# An antibody Fv against a Fido domain-containing protein

The target is a Fido domain-containing protein: MSLISSTFVIAVHDEILLQTGVGRTGCHIEKLESVLSRIDQQMYYSNVSDIFEIAAWFGIAISKGHAFVDGNKRTGLAVMLTYLEIQGVTIQEQTGLDDLMVDIVESQEEHELLAKIVAEFLYELSII

The starting antibody Fv is: VH: EVQLVQSGAEVKKPGESLKISCKGSGYTFTDYSAGWVRQMPGKGLEWMGIIFLRRSIIRYSPSFQGQVTISADKSISTAYLQWSSLKASDTAMYYCARSNIPRKNNDGYGYWGQGTLVTVSS VL: QSVLTQPPSVSGAPGQRVTISCTGSSSISRSGNDVHWYQQLPGTAPKLLIYGNNKRPSGVPDRFSGSKSGTSASLAITGLQSEDEADYYCQSLELITFIGVFGGGTKLTVL

Backbone model:
Amino acid sequence: MSLISSTFVIAVHDEILLQTGVGRTGCHIEKLESVLSRIDQQMYYSNVSDIFEIAAWFGIAISKGHAFVDGNKRTGLAVMLTYLEIQGVTIQEQTGLDDLMVDIVESQEEHELLAKIVAEFLYELSII
Amino acid sequence: EVQLVQSGAEVKKPGESLKISCKGSGYTFTDYSAGWVRQMPGKGLEWMGIIFLRRSIIRYSPSFQGQVTISADKSISTAYLQWSSLKASDTAMYYCARSNIPRKNNDGYGYWGQGTLVTVSS
Amino acid sequence: QSVLTQPPSVSGAPGQRVTISCTGSSSISRSGNDVHWYQQLPGTAPKLLIYGNNKRPSGVPDRFSGSKSGTSASLAITGLQSEDEADYYCQSLELITFIGVFGGGTKLTVL
């Protein structure tokens, strides 16, 4: 059910660092694959089908997962938005997205609750 | 016409339980959030908590966490505020309020109930 | 934990302009942590006056306006009328935690 592979996430990450010139490349592939496997398990066992909640799980897991040397937050944001784009949802307004990613990384909420909170925020941004 | 109708005034003793209600009409209940606001006699407004009805997310002010329970029954478009054991300091006016714009939960409270006066005295 | 600070009172003569400040922590400077304003007339429920920093709901006169800059928000009332004598509250909802806070309120007296 996952449309997001480790190869895709690495490609997004590397492009971000190339485009911005900020940060060192590098990926702990086993850690990244573990992160993505946990998202797939969460979707299956929790019966998650809400596209905004799924996007939030990717953003949370990648940004907090420390699979990359640098760019974990930026990569999490980009994968989250790319997943929504694949589902036919474009977030055009960038209001609050940088602050959202900081808040995600710093949050101590359970990931299931955090995913629902992030999903509400993404949904609100999607209805322009 | 959008309306929020709250349950009637209550006179209670310390230690008693209480559940007050806020029934919404004239809108799709799950498209909005509902908040609870306390106003003690002669005092300002205090934000107690909110329920986001679409995903059933409930958040409390730190001052009210563990002091009250917020809930809703979507089938009758009703939000609730509940105490398991009232204190004299719970004497106040309690308002329910609905988010302003459909599917936008952080655009303020556009609609307010009439308030429920709760008096707790021995 | 967020705190919104308002002056306890302001006053003005009919026809004048008054402003009411609402000063928060760094939280209200964030994009998406909008400030909303409410008017509470004596003995009534609050009424939404300004939302999203500077937007007026239908039915609110354009002599009410709002703004936000940095950690401060402001409500301006021009052409002050005796009917504007009320308590005014700012409010925000913290991003990600979804915890709200009201300012302490400002009593506006029309002289």

Antibody residues carry the prefix H: (heavy chain) or L: (light chain), and residues without a prefix belong to the target. Numbering runs sequentially along each chain.

The site is mostly helical and rich in acidic residues, including D99, D103, E120 and E124 on helices and D50 and E109 in loops. Among them lie the nonpolar side chains of L100, I117, F121 and I127, and the ring of Y123. All structures and binding effects here are computed, and would need experiments to confirm them.

## The loops around E120

True or false: with H:R54K, the antibody is predicted to bind less well than the starting design? False; it does about as well.

In CDR-H2, H:R54 forms a salt bridge with E120 and rests against Y123. Lysine keeps the positive charge and the Y123 contact but loses the bridge, which suggests that this bridge is dispensable. The starting design remains the running best.

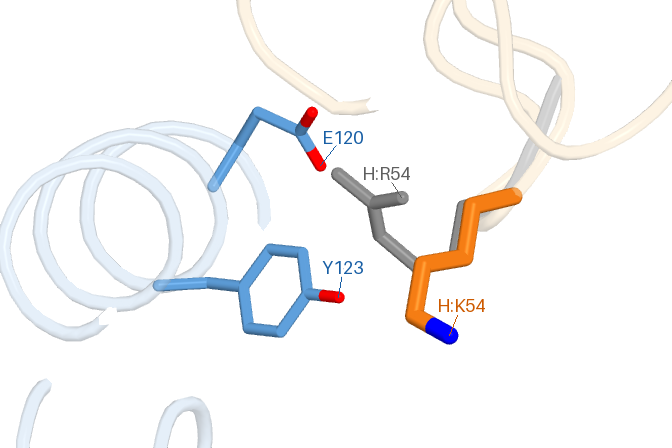
H:R54K beside E120 and Y123, with the old side chain in gray, the new one in orange and target residues in blue. Throughout, dashed lines are the polar contacts of just the one model drawn; a bond that most other predictions lack is treated as absent in the text.

Would H:N105Y/L:R30Q be expected to raise or lower binding? Lower it, by a wide margin.

In CDR-H3, H:N105 hydrogen-bonds to E120 and E124, while L:R30 in CDR-L1 lies against D99 and pairs with D103. The candidate cannot be placed reliably on the target, so its contacts are unknown. Crowding by tyrosine or the loss of a positive charge could each be responsible.

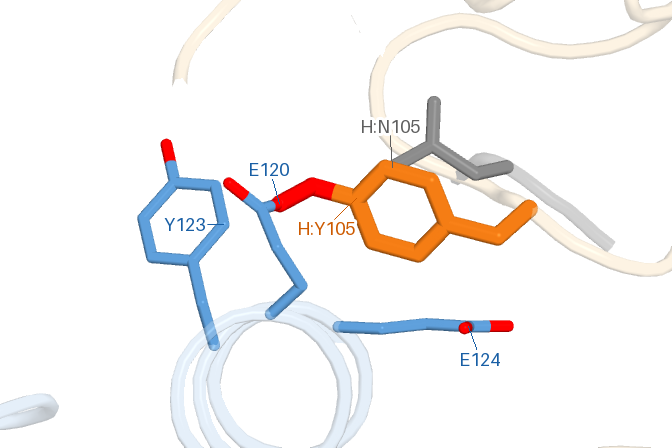
H:N105Y with E120, Y123 and E124.

Is H:I57Y predicted to be better, worse or a tie? Far worse.

H:I57 of CDR-H2 nestles against K116, I117 and E120. No dependable bound structure emerges with tyrosine. Since this mutation stands alone, a reasonable inference is that the space suits a compact aliphatic side chain and cannot take a large ring.

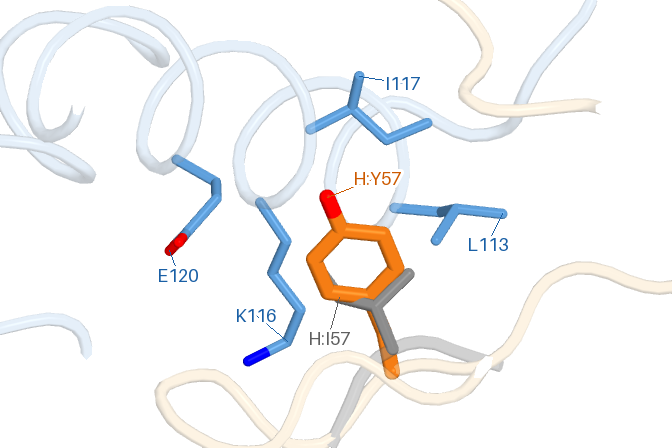
H:I57Y with L113, K116, I117 and E120.

## The D99 patch and the D50 edge

True or false: L:L95M/L:G100A weakens predicted binding? False; it stays about level, and neither mutation is kept.

In CDR-L3, L:L95 touches F121. Methionine keeps that contact and also reaches D99 and L100, so wider contact does not necessarily help. Neither glycine nor alanine at L:100 makes lasting contact with the target.

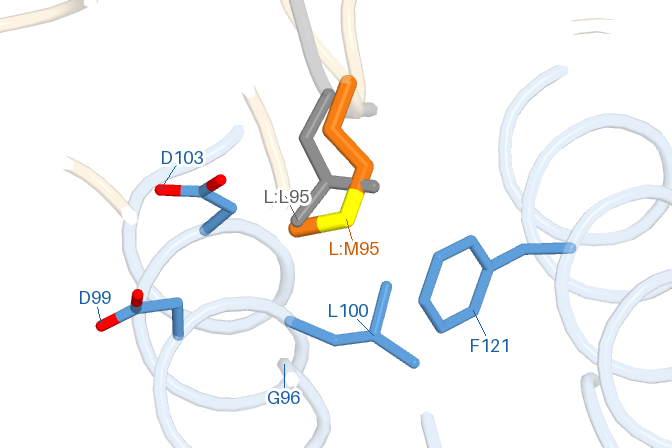
L:L95M with D99, L100, D103 and F121.

Should H:R55H/H:N106K raise or lower modelled binding? Neither, most likely, so the running best stands.

H:R55 in CDR-H2 forms salt bridges with D50 and E120 and lies against A119, whereas histidine offers only a hydrogen bond to E120. H:106 in CDR-H3 just grazes E124 before and after. Elsewhere, H:K104 gains a hydrogen bond to the I127 backbone and L:F98 meets F121, which may offset the lost bridges.

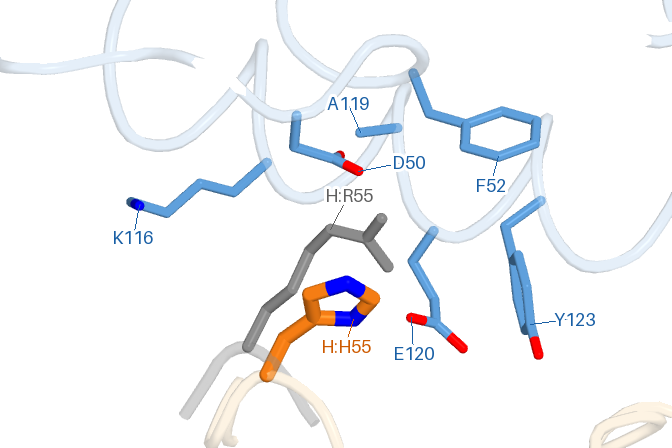
H:R55H with D50, A119 and E120.

How does L:L95R fare in the prediction: better, worse or tied? Better, and it becomes the running best.

Where leucine touches only F121, arginine also lies along D99 and L100, hydrogen-bonds to the backbones of G96 and D99, and forms a salt bridge with D103. Methionine reaches similar surfaces without benefit, so the charged tip probably makes the difference in this acidic patch. Other contacts shift too: H:K104 gains a bridge to E124, while H:F52 eases off E120 and L:R30 off D99.

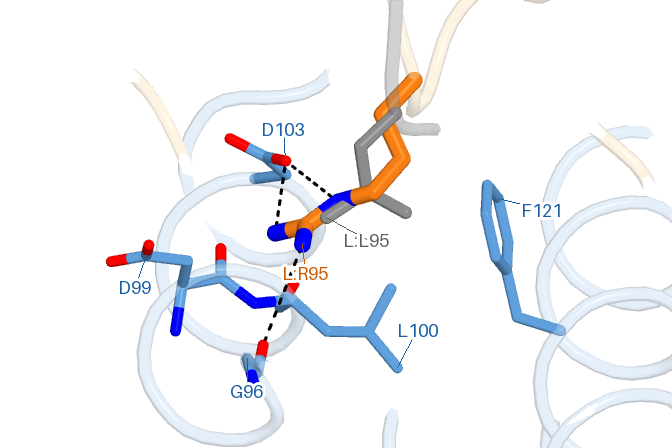
L:L95R with G96, D99, L100, D103 and F121.

## CDR-H3 and the target's C-terminal end

True or false: with H:R103G/L:S31I, predicted binding falls below that of the running best? False; it improves, and both mutations are carried forward.

H:R103 leans on Y123 and I127, which glycine only brushes. L:31 in CDR-L1 stays at the fringe near T95, and H:N105 loses a backbone hydrogen bond to E124. These contacts do not explain the gain, and neither mutation can be credited alone.

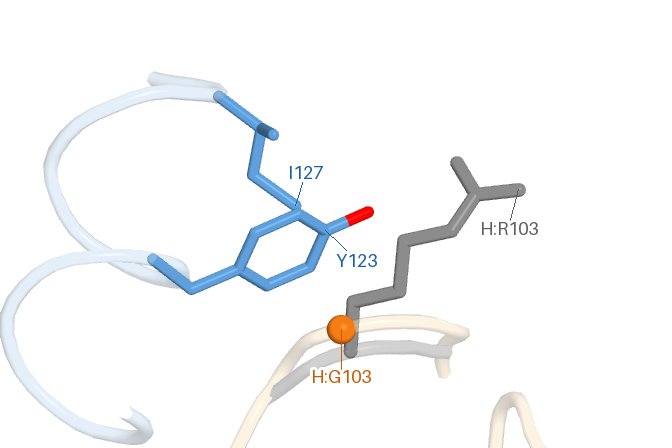
H:R103G with Y123 and I127.

Would H:R55N/H:G103E be expected to strengthen or weaken binding? Weaken it, and greatly.

The candidate has no trustworthy bound model. Asparagine cannot form the salt bridges of H:R55 to D50 and E120, and glutamate adds negative charge where glycine skims Y123, E124 and I127. Because histidine at H:55 is tolerated without those bridges, repulsion from H:E103 may well contribute.

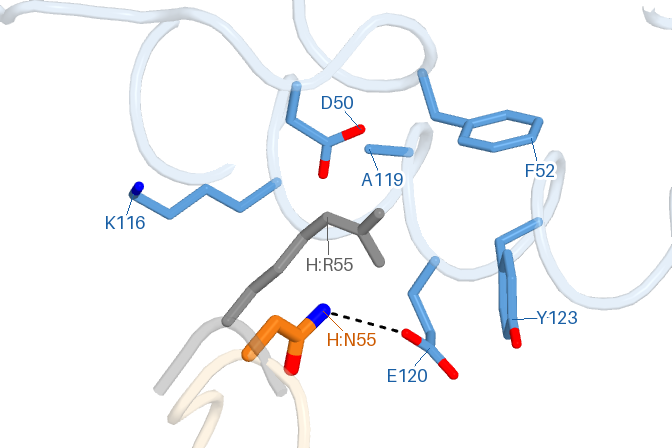
H:R55N with D50, K116, A119 and E120.

Better, worse or tie: what is the prediction for H:G103A/H:N105R? Worse.

Alanine restores contact with Y123 and I127. At H:105, asparagine hydrogen-bonds to E124 and the E120 backbone, while arginine spreads across E120, F121 and E124 and makes a salt bridge with E124. Meanwhile, L:R95 loses its hold on D99 and F121. The long new side chain may disturb that part of CDR-L3, though alanine could also restrict the shape of CDR-H3.

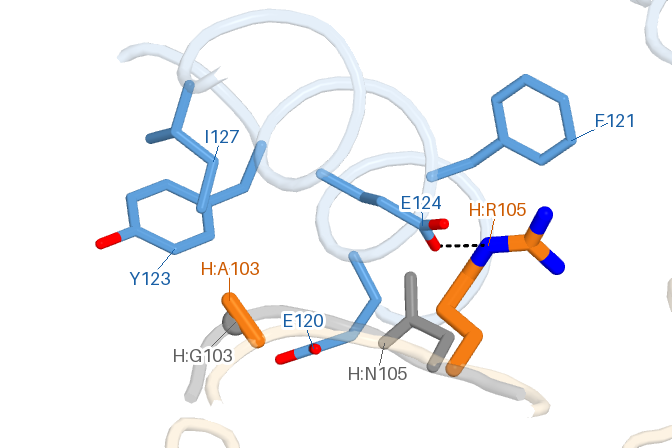
H:G103A/H:N105R with E120, F121, Y123, E124 and I127.

## CDR-L3 and the heavy-chain loops

True or false: L:R95M is predicted to bind less well than the running best? True, so arginine stays.

Methionine still touches F121 but gives up the D103 salt bridge and the contacts with D99, including the backbone hydrogen bond. This single mutation supports the idea that a long nonpolar side chain is not enough here.

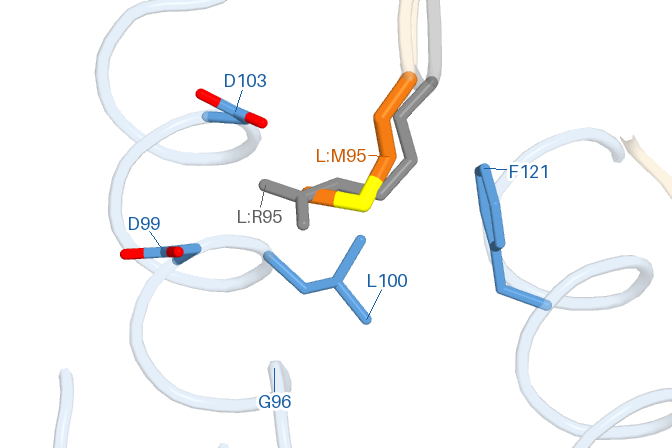
L:R95M with D99, D103 and F121.

Is H:A34I likely to raise or lower computed binding? Neither; it is about unchanged, and alanine stays.

This CDR-H1 position has no persistent contact with the target as either residue, and the antibody appears to accommodate the extra bulk.

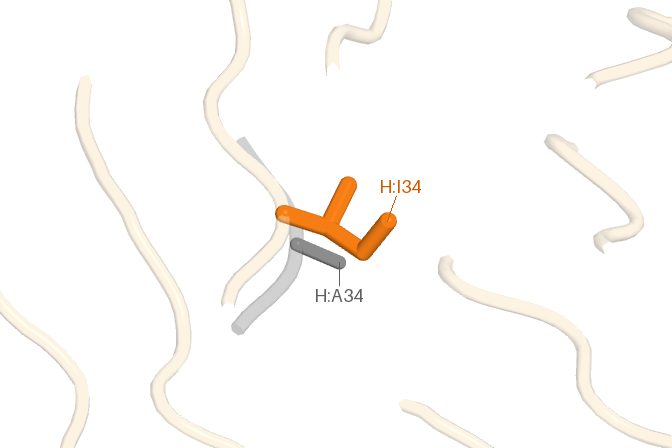
H:A34I, with no target residue close enough to be drawn.

Does H:F52M/L:R95K come out better, worse or tied in predicted binding? Tied, and the pair is not kept.

H:52 in CDR-H2 only skims E120 either way. Lysine at L:95 keeps F121 but, like methionine, loses the D99 contacts and the D103 bridge. Positive charge near the acidic patch may therefore matter more than a particular bridge. New contacts, including H:K104 against I127 and a backbone hydrogen bond between H:N105 and E124, could also compensate.

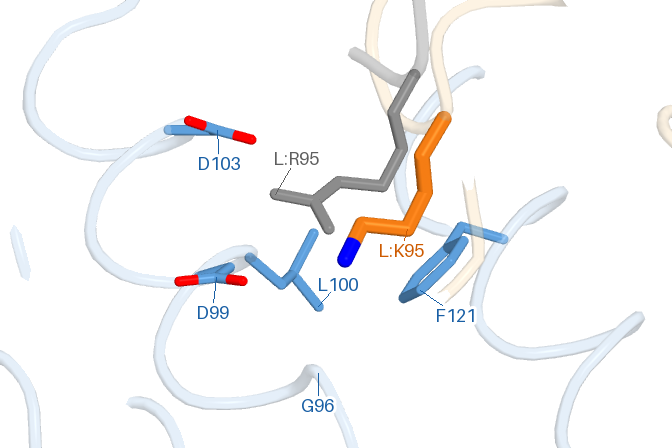
L:R95K with D99, D103 and F121.

True or false: H:N105V/L:F98L costs the antibody some predicted binding? False; binding is expected to improve, and this candidate becomes the running best.

Valine gives up the polar side chain of asparagine but still sits against E120 and E124, adds F121 and makes a backbone hydrogen bond to E124. In CDR-L3, leucine keeps the I117 contact of phenylalanine and trades E120 for F121. L:I96 also reaches F121, and L:R30 gains a bridge to E106, while H:R54 loses its E120 bridge and L:R95 lets go of D99. A closer nonpolar fit around F121 plausibly outweighs the losses, though the share of each mutation is unknown.

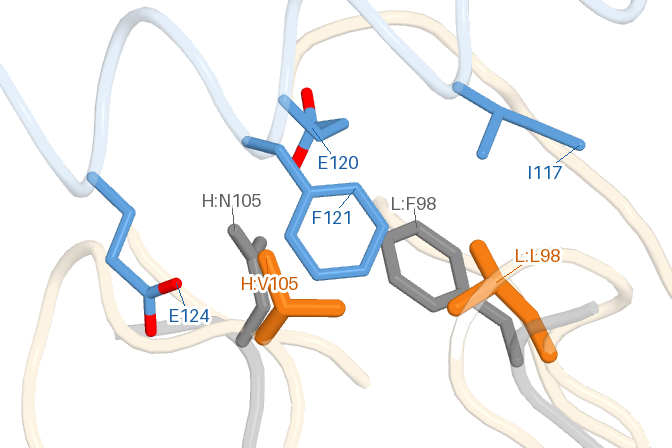
H:N105V/L:F98L with I117, E120, F121 and E124.

Relative to the running best, would H:R54E/H:R55Y be expected to raise or lower binding? Lower it, sharply.

In the running best, H:R54 rests on Y123 and H:R55 bridges D50 and E120. The candidate's placement is too uncertain to assign contacts. Replacing both positive charges with an acid and a bulky ring probably suits this acidic edge poorly.

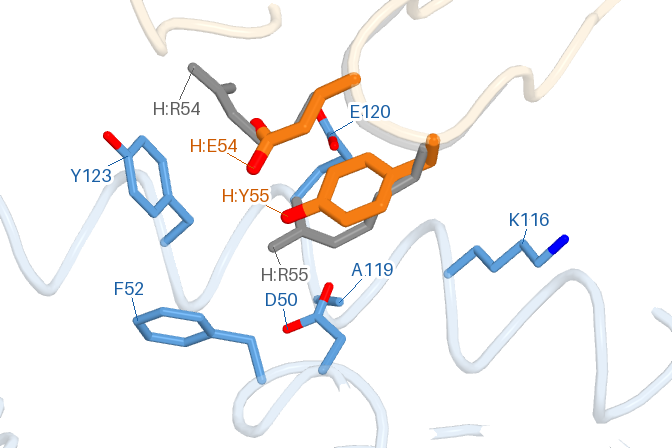
H:R54E/H:R55Y laid onto the earlier design's pose, with D50, K116, A119, E120 and Y123.

## The whole interface

The best design overall carries H:R103G/H:N105V/L:S31I/L:L95R/L:F98L and is predicted to bind far better than the start, with a confidently modelled interface.

Its sequence is: VH: EVQLVQSGAEVKKPGESLKISCKGSGYTFTDYSAGWVRQMPGKGLEWMGIIFLRRSIIRYSPSFQGQVTISADKSISTAYLQWSSLKASDTAMYYCARSNIPGKVNDGYGYWGQGTLVTVSS VL: QSVLTQPPSVSGAPGQRVTISCTGSSSISRIGNDVHWYQQLPGTAPKLLIYGNNKRPSGVPDRFSGSKSGTSASLAITGLQSEDEADYYCQSLERITLIGVFGGGTKLTVL

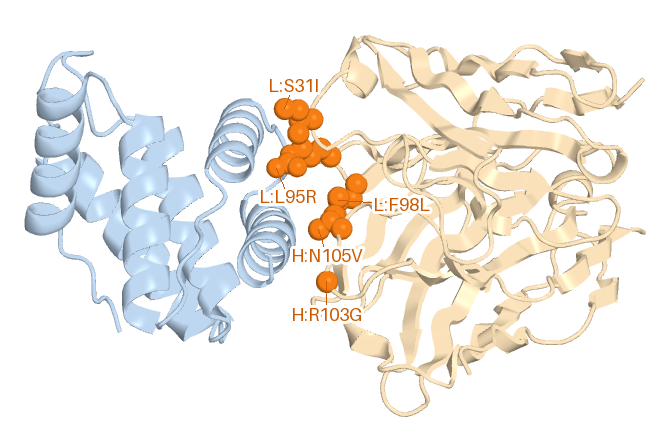
The final complex, with the target in pale blue, the antibody in pale orange and side chains that differ from the start as orange spheres.

The predictions favor aliphatic side chains against I117 and F121, supplied by H:I57, H:V105, L:I96 and L:L98. Around them, they favor positive charge facing the target's acids. The clearest case is L:95 near D103, where arginine beats leucine and methionine, and lysine may also serve. L:R30, H:R55 and H:R59 form further salt bridges, the last with E109, though none is tested alone. Glycine at H:103 and isoleucine at L:31 are favored as a pair, despite making little contact.

The predictions argue against tyrosine at H:57 and a nonpolar residue at L:95. With less certainty, because the mutations come in pairs, they also discourage bulky residues at H:105 and acidic ones at H:54 or H:103 when H:R55 is lost as well.